The surface this binder covers on the protein-export protein SecB from Alphaproteobacteria consists of an exposed β-strand edge, the helical face beside it and some nearby loops. The binder is a 63-residue minibinder that lays a long helix along that face and pairs one of its strands with the edge. All structures and outcomes here come from computer prediction, not from experiments.

Target sequence: MDEQDNLSITGNAPLENGEDTMPAAGLISQYIKDLSFENPNAPAIFQNPAAPAIDVQFNIGAAQVGEEVHEVTLKIEVRADAEGQTAFIVDLAYAGLFGLRNIPGEHVQPFLLGEAPRLLFPFARRVLADAVRDGGFPPLMLEPIDFAALYLQQSENQPQPTVSGFGQA

Starting binder: EDEEEELIKEMLKEFVEEIKEAVIEWAKALLKVDPDKEVEVEVDIEFDDEDNKYSVSISIKIT

Structure prediction before any mutation:
Amino acid sequence: MDEQDNLSITGNAPLENGEDTMPAAGLISQYIKDLSFENPNAPAIFQNPAAPAIDVQFNIGAAQVGEEVHEVTLKIEVRADAEGQTAFIVDLAYAGLFGLRNIPGEHVQPFLLGEAPRLLFPFARRVLADAVRDGGFPPLMLEPIDFAALYLQQSENQPQPTVSGFGQA
Amino acid sequence: EDEEEELIKEMLKEFVEEIKEAVIEWAKALLKVDPDKEVEVEVDIEFDDEDNKYSVSISIKIT
């Protein structure tokens, strides 16, 4: 981590212009912009044992919505067809607001179009998996969440436990 | 310029691998319904520099 370098920078005398020269980039908030799920041939489709053909389309875009704020949208369209019948269609537009301060111009687009979608994808994947499962189809599989491992990981990253409800004796 | 595009390509590479793995795992779960089917995977990546957008298309066909 570069925390030591950041502390060294902040130890310098303030600029006469009052400008903050430290680069910063981070996720401010995230949200679903659009989610639709279609199951047009239910319940008959559930009796069809044929494995579906699956097509996934991802589109990533960014728009400036403030002086130092950009909205990155990860659009995901999934279509599943079994023997020419639609099994399901799910359409998700998942977005995050990113604040960028003192980022060199040549690094803005690589962050917004490369790094930001990668940061958003695990959350968007969970939304898709839940929608597909609620539609009665096998979900996009994630490794089972191991609460003990997640708890230990959080404890190592945070000095205090965040899962006190499980500590009841 | 060239440096910017190379950075985008490097980050796209990691993103594409995660998407591809997720979609393949999803297709394998669906294959449990009919294990005799063959799986074909196609991945296409388009980069639109004019709109500051790119798209990734992943097609999985089960035959």

Each step changes the binder and is compared with the parent sequence, meaning the best design up to that point. The changes come in pairs, so neither can claim an outcome alone.

Step 1 puts threonine in place of Ser55 and lysine in place of Ile58, which seems to hurt predicted binding. Both sit on the pairing strand. Ser55 only grazes the target, whereas Ile58 hydrogen-bonds backbone to backbone with target Val56 and rests against target Phe58. The variant cannot be placed reliably, so its contacts are unknown, though burying a charge beside an aromatic ring is a plausible cost. The starting binder remains the parent.

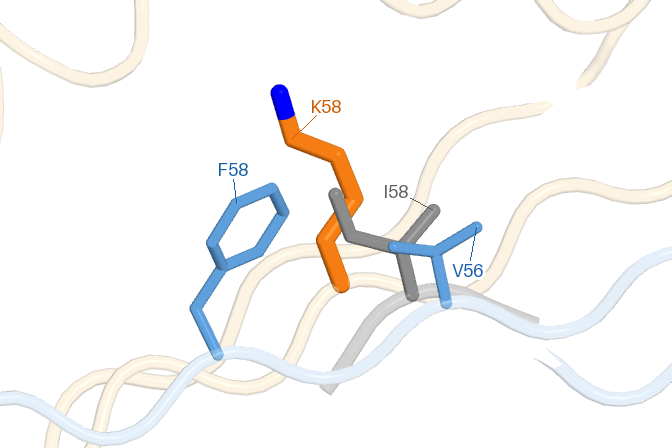
Lysine in place of Ile58 near target Val56 and Phe58, with the old side chain gray, the new one orange and target residues blue. These views use one predicted model apiece and draw its polar contacts as dashes; the discussion ignores those that don't recur across predictions.

If you put glycine in place of Leu31 and arginine in place of Lys37, in step 2, predicted binding goes up sharply. These are loop positions beyond the helix. Leu31 has no stable partner, and the glycine merely brushes target Ala51 and Pro52. Lys37 skims target Ala51, while arginine hydrogen-bonds to the backbone of target Pro52. Binder Lys53 and Tyr54 also gain hydrogen bonds, to target Ala62 and Gln109. A more flexible turn and arginine's versatile guanidinium group may together seat the binder better. This becomes the parent sequence.

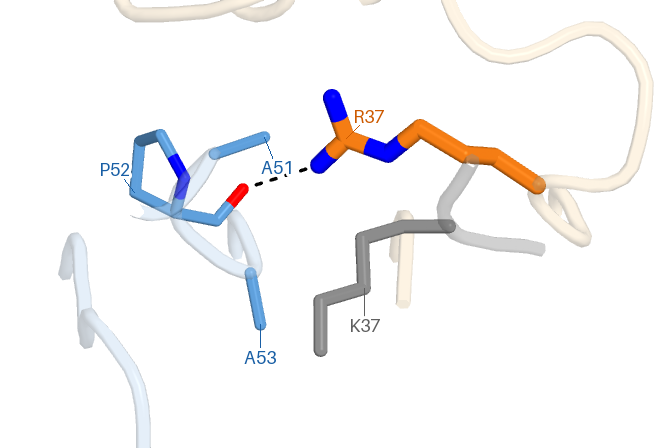
Arginine in place of Lys37 near target Ala51, Pro52 and Ala53, with the old binder overlaid on the new pose.

With glutamine in place of Leu30 and lysine in place of Asn52, step 3 is predicted to bind about as tightly. At the helix end, Leu30 lies against target Pro52, Ile54 and Phe88. Glutamine keeps Pro52 and exchanges the others for contact with target Pro138, including a hydrogen bond to its backbone. Strand position 52 bonds to target Gln109 through its backbone either way, which may explain its tolerance. The parent stays.

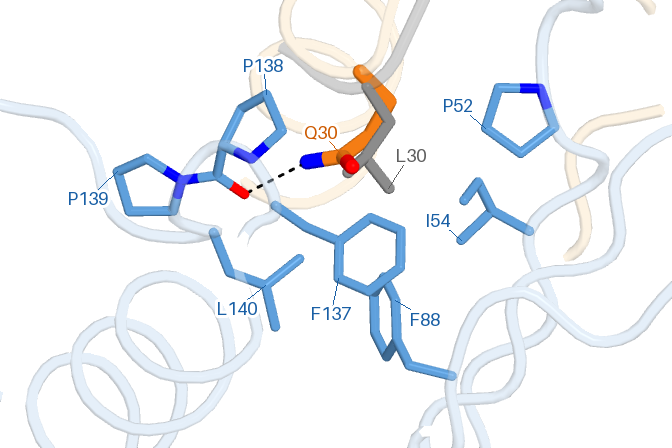
Glutamine in place of Leu30 among target Pro52, Ile54, Phe88 and Pro138.

Step 4, aspartate in place of Glu18 and glutamate in place of Lys53, looks harmful to predicted binding. In mid-helix, Glu18 leans on target Phe121, which the shorter aspartate hardly reaches. On the strand, Lys53 loses its hydrogen bond to the backbone of target Ala62, and a carboxylate cannot donate one in its stead. Either loss could matter, and neither change is kept.

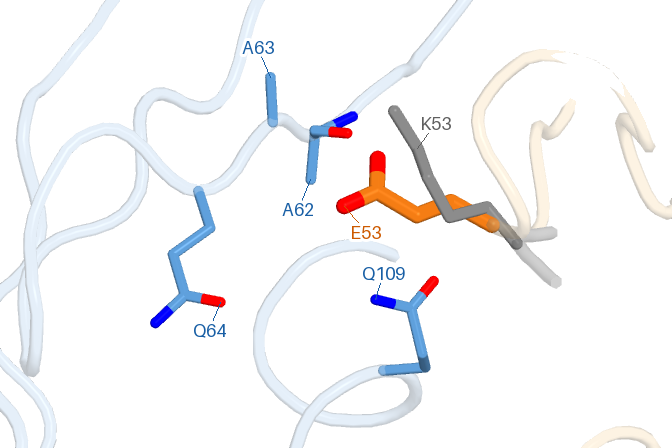
Glutamate in place of Lys53 near target Ala62, Ala63, Gln64 and Gln109.

Put arginine in place of Glu18 and glutamine in place of Arg37, as step 5 does, and predicted binding falls steeply. Arg18 leaves target Phe121 and only grazes target Glu143 and Pro144, while Gln37 lacks the bond to target Pro52. The whole binder shifts, pulling its Leu7 and Met11 off target Pro110. Repulsion from the nearby target Arg118 may contribute. The parent is unchanged.

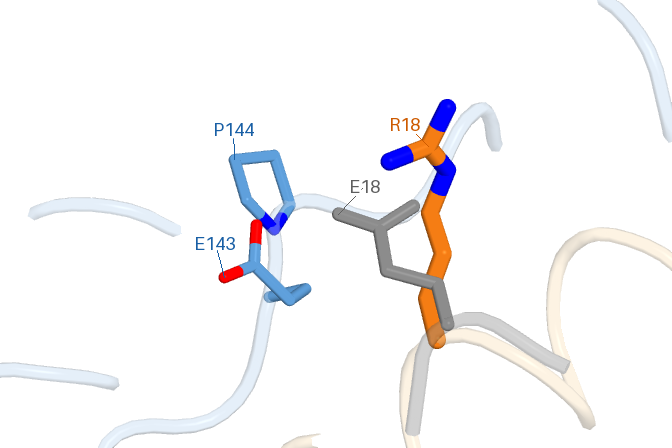
Arginine in place of Glu18 near target Glu143 and Pro144, with the old binder overlaid on the new pose.

With glutamine in place of Glu18 and methionine in place of Ile60, step 6 is expected to bind much less tightly. Gln18 scarcely meets target Phe121. Met60 preserves the backbone pairing with target Val56, but binder Phe15 loses target Phe58 and binder Lys61 loses target Asp55. Removing a negative charge near target Arg118 may be costly, as may giving up a β-branched residue that suits a strand. Both changes are dropped.

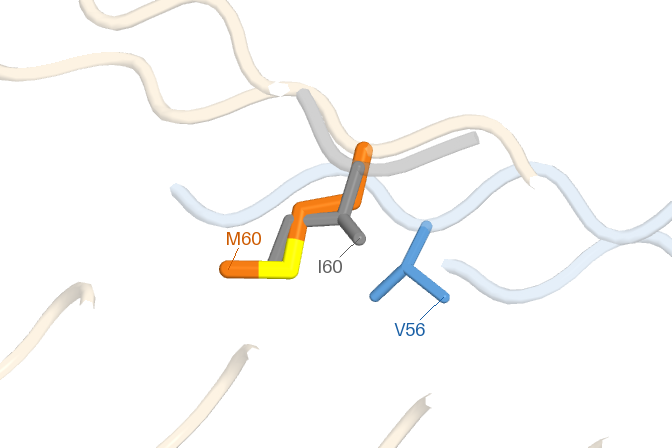
Methionine in place of Ile60 beside target Val56, with the old binder overlaid on the new pose.

Step 7 has aspartate in place of Glu4 and methionine in place of Ile19, and seems to hurt predicted binding badly. Near the helix start, Glu4 rests on target Pro110, whereas aspartate sits against target Glu106, acid beside acid. Met19 retains isoleucine's partners, target Phe58 and Phe121, although binder Phe15 slips off that Phe58. Charge repulsion or a poorer fit in the aromatic patch could be responsible. The parent stands.

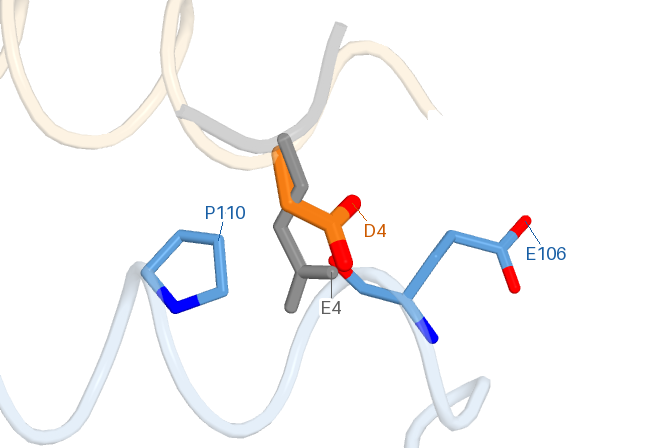
Aspartate in place of Glu4 near target Glu106 and Pro110, with the old binder overlaid on the new pose.

If you use isoleucine in place of Glu18 and tryptophan in place of Arg37, in step 8, computed binding goes down a long way. Ile18 still touches target Phe121, so that contact is apparently not enough. Trp37 gives up the bond to target Pro52 and finds no lasting partner. Along the helix, binder Met11, Leu12 and Phe15 lose target Glu115, Gly114 and Ile60, respectively, suggesting a looser fit. Neither change is carried forward.

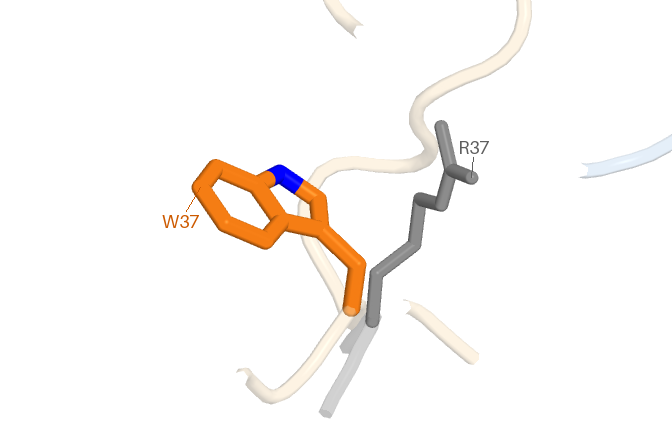
Tryptophan in place of Arg37, with the old binder overlaid on the new pose and no target residue close enough to draw.

With methionine in place of Glu4 and tyrosine in place of Met11, step 9 is predicted to bind more tightly. Met4 keeps target Pro110 and adds target Glu106, without bringing a like charge to it. Tyr11 holds on to target Pro110 and Gly114, trades target Glu115 for Phe111, and hydrogen-bonds to target His107, which binder Leu7 now touches too. A ring tipped with a hydroxyl seems well suited to this partly greasy, partly polar site. This is the new parent sequence.

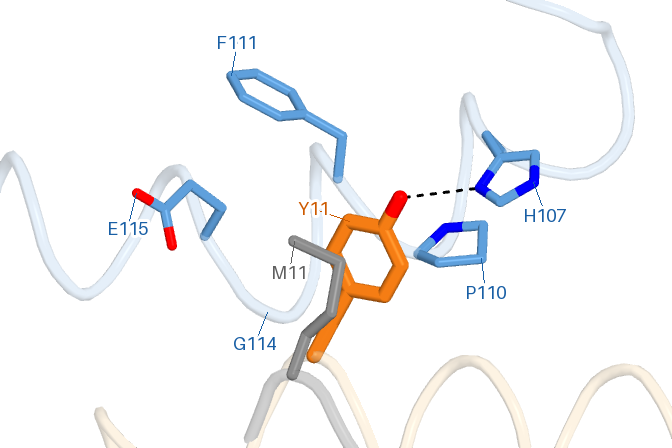
Tyrosine in place of Met11 among target His107, Pro110, Phe111, Gly114 and Glu115.

Step 10, arginine in place of Leu7 and tyrosine in place of Lys32, appears very damaging to predicted binding. Leu7 covers target His107 and Pro110; arginine keeps the proline but leaves the histidine and forms a salt bridge with target Glu106. In the loop, Tyr32 settles against target Ala51, which lysine only skims, and binder Arg37 loses its bond to target Pro52. An exposed salt bridge may be poor payment for leucine's nonpolar fit. The parent is retained.

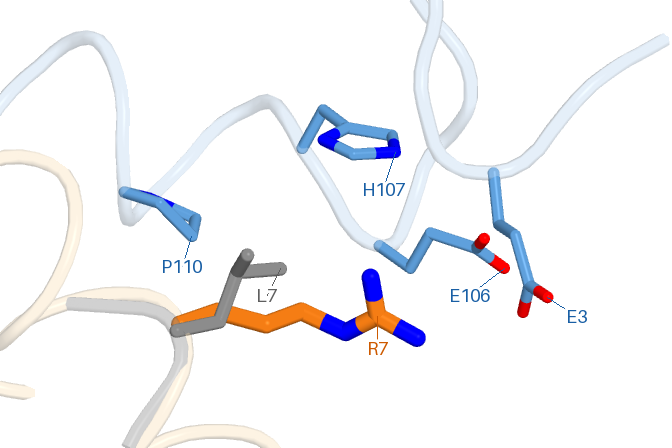
Arginine in place of Leu7 near target Glu106, His107 and Pro110.

Put asparagine in place of Met4 and tyrosine in place of Leu12, for step 11, and expected binding drops heavily. The short, polar Asn4 loses target Pro110 and hardly reaches Glu106. Helix residue Leu12 lies on target Gly114, while tyrosine extends to target Ile60 and Leu113, hydrogen-bonding to the latter's backbone. However, binder Leu7 and Tyr11 lose their hold on target His107, and binder Ile8 leaves Pro110. The bulky ring may be levering this end of the helix away. Both changes are discarded.

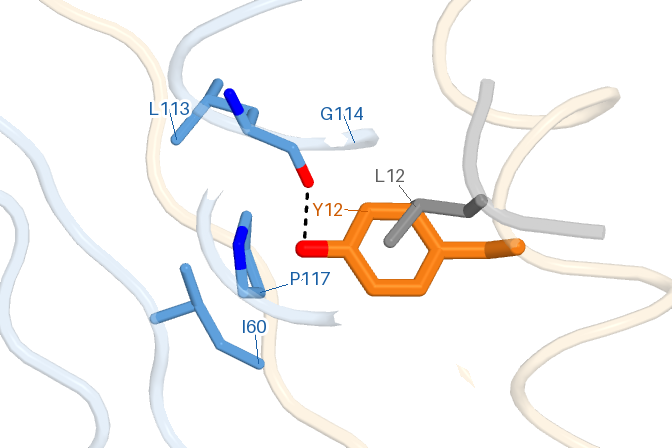
Tyrosine in place of Leu12 near target Ile60, Leu113, Gly114 and Pro117.

With tyrosine in place of Glu18 and aspartate in place of Ile19, step 12 is predicted to bind far less tightly. In the current parent, Glu18 forms a salt bridge with target Arg118, and Ile19 nestles against target Phe58 and Phe121. No dependable model of this complex emerges, so any explanation is tentative, but the pair removes a matching charge and puts an acid into a hydrophobic patch. The parent carries on.

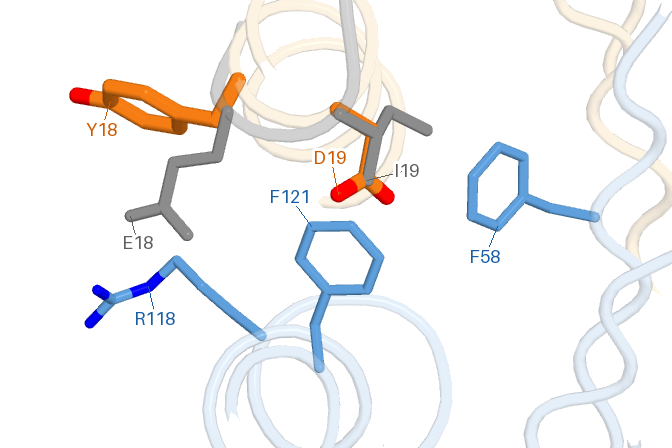
Tyrosine in place of Glu18 and aspartate in place of Ile19 near target Phe58, Arg118 and Phe121, with the variant overlaid on the earlier pose.

Step 13 brings leucine in place of Ile8 and methionine in place of Ala29, both in the helix, and seems to hurt predicted binding. Leu8 meets the same target Pro110 and Leu113 as isoleucine. Ala29 just brushes target Pro138 and Pro139, whereas methionine reaches target Met141, and binder Trp26 loses target Phe121. These modest differences do not clearly explain the decline. Neither change is adopted.

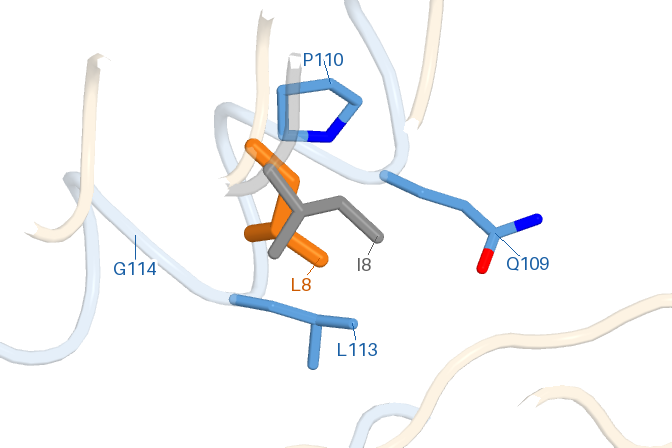
Leucine in place of Ile8 near target Gln109, Pro110, Leu113 and Gly114.

If you put leucine in place of Trp26 and glutamine in place of Leu30, in step 14, predicted binding goes up. Late in the helix, Trp26 touches target Val56, Val78, Phe121, Leu128 and Leu140 and hydrogen-bonds to the Leu140 backbone; leucine only grazes target Ile54 and Val78. Gln30 keeps target Pro52 but gives up Ile54, Phe88 and Leu140, and binder Arg37 loses its bond to that proline. The contacts do not explain the gain, though less bulk might let the helix settle more comfortably. Gln30 was part of a neutral pair in step 3, which hints at Leu26 without isolating it. This becomes the parent sequence.

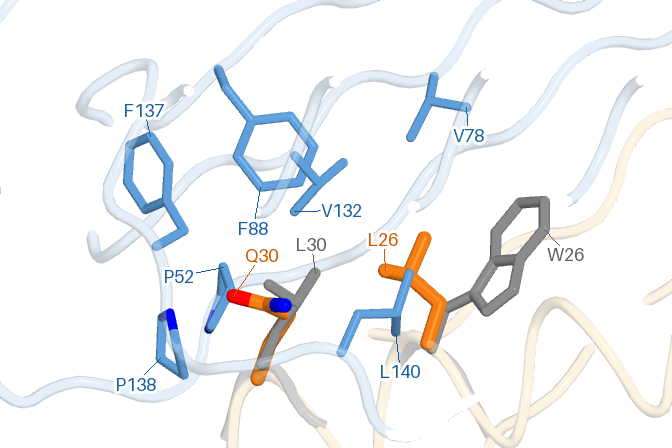
Leucine in place of Trp26 and glutamine in place of Leu30 near target Pro52, Val78, Phe88 and Leu140.

With valine in place of Ala29 and tryptophan in place of Gln30, step 15 is expected to bind much less tightly. Val29 swaps alanine's contact with target Leu140 for Pro138 and Met141. Trp30 keeps target Pro52 and adds Phe88, Phe137 and Pro138, and binder Arg37 regains its hydrogen bond. Again the extent of contact is a poor guide; crowding, or valine's weak preference for helices, may outweigh it. The parent stays.

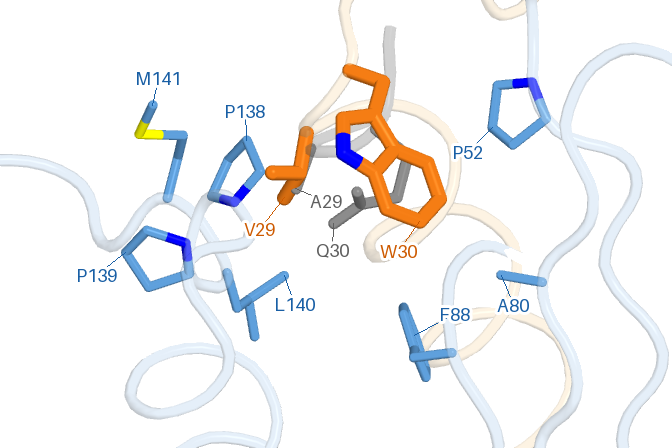
Valine in place of Ala29 and tryptophan in place of Gln30 near target Pro52, Phe88, Pro138 and Met141.

Step 16, glutamate in place of Leu7 and proline in place of Glu14, looks unfavorable for predicted binding. Glu7 stays on target Pro110 and turns leucine's contact with target His107 into a hydrogen bond, while binder Tyr11 loses its own bond there. Pro14 cannot reproduce glutamate's salt bridge to target Arg118, and binder Glu18 loses its bridge as well. A proline in mid-helix probably disturbs the backbone too. The changes are not kept.

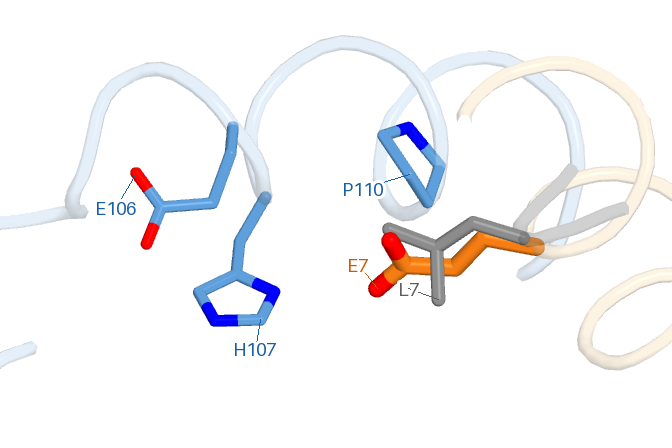
Glutamate in place of Leu7 near target Glu106, His107 and Pro110.

The best design overall is the one from step 14, which carries Met4, Tyr11, Leu26, Gln30, Gly31 and Arg37. Its interface is modelled with confidence, and it is predicted to bind far better than the starting binder.

Final binder: EDEMEELIKEYLKEFVEEIKEAVIELAKAQGKVDPDREVEVEVDIEFDDEDNKYSVSISIKIT

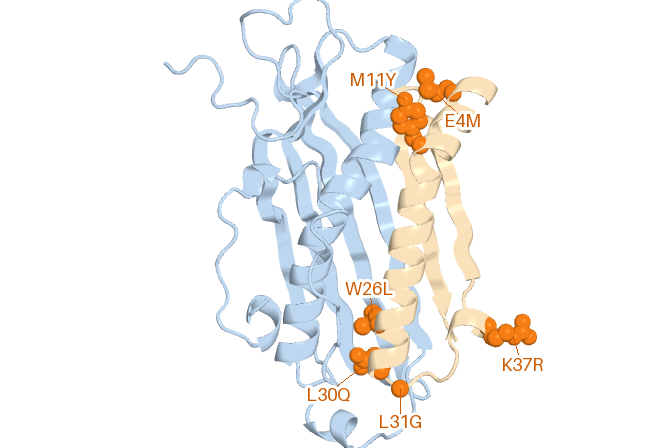
The whole final complex, with the target pale blue, the binder pale orange and side chains that differ from the start as orange spheres.

For this target, the predictions favor a binder strand that pairs with the backbone of target Ile54, Val56, Phe58 and Ile60, using the β-branched binder residues Val56, Ile58, Ile60 and Ile62, with Lys53 donating a hydrogen bond to target Ala62. On the binder helix, they favor nonpolar side chains at 4, 7 and 8 around target Pro110, tyrosine at 11 to reach target His107, and leucine at 12 over target Gly114. Binder Phe15 and Ile19 cover the hydrophobic patch around target Phe58, Ile60 and Phe121, and glutamates at 14 and 18 complement target Arg118. Beyond that, they favor modest side chains at binder positions 26, 29 and 30, and glycine at 31 together with arginine at 37, although that arginine's hydrogen bond is absent from the best design.

Bearing in mind that every change had a partner, the predictions argue against charges at binder positions 7, 19 and 58, short polar residues at 4, proline within the helix, and any of the replacements tried for Glu18. They also discourage extra bulk at 12, 29 and 30, even where it makes new contacts.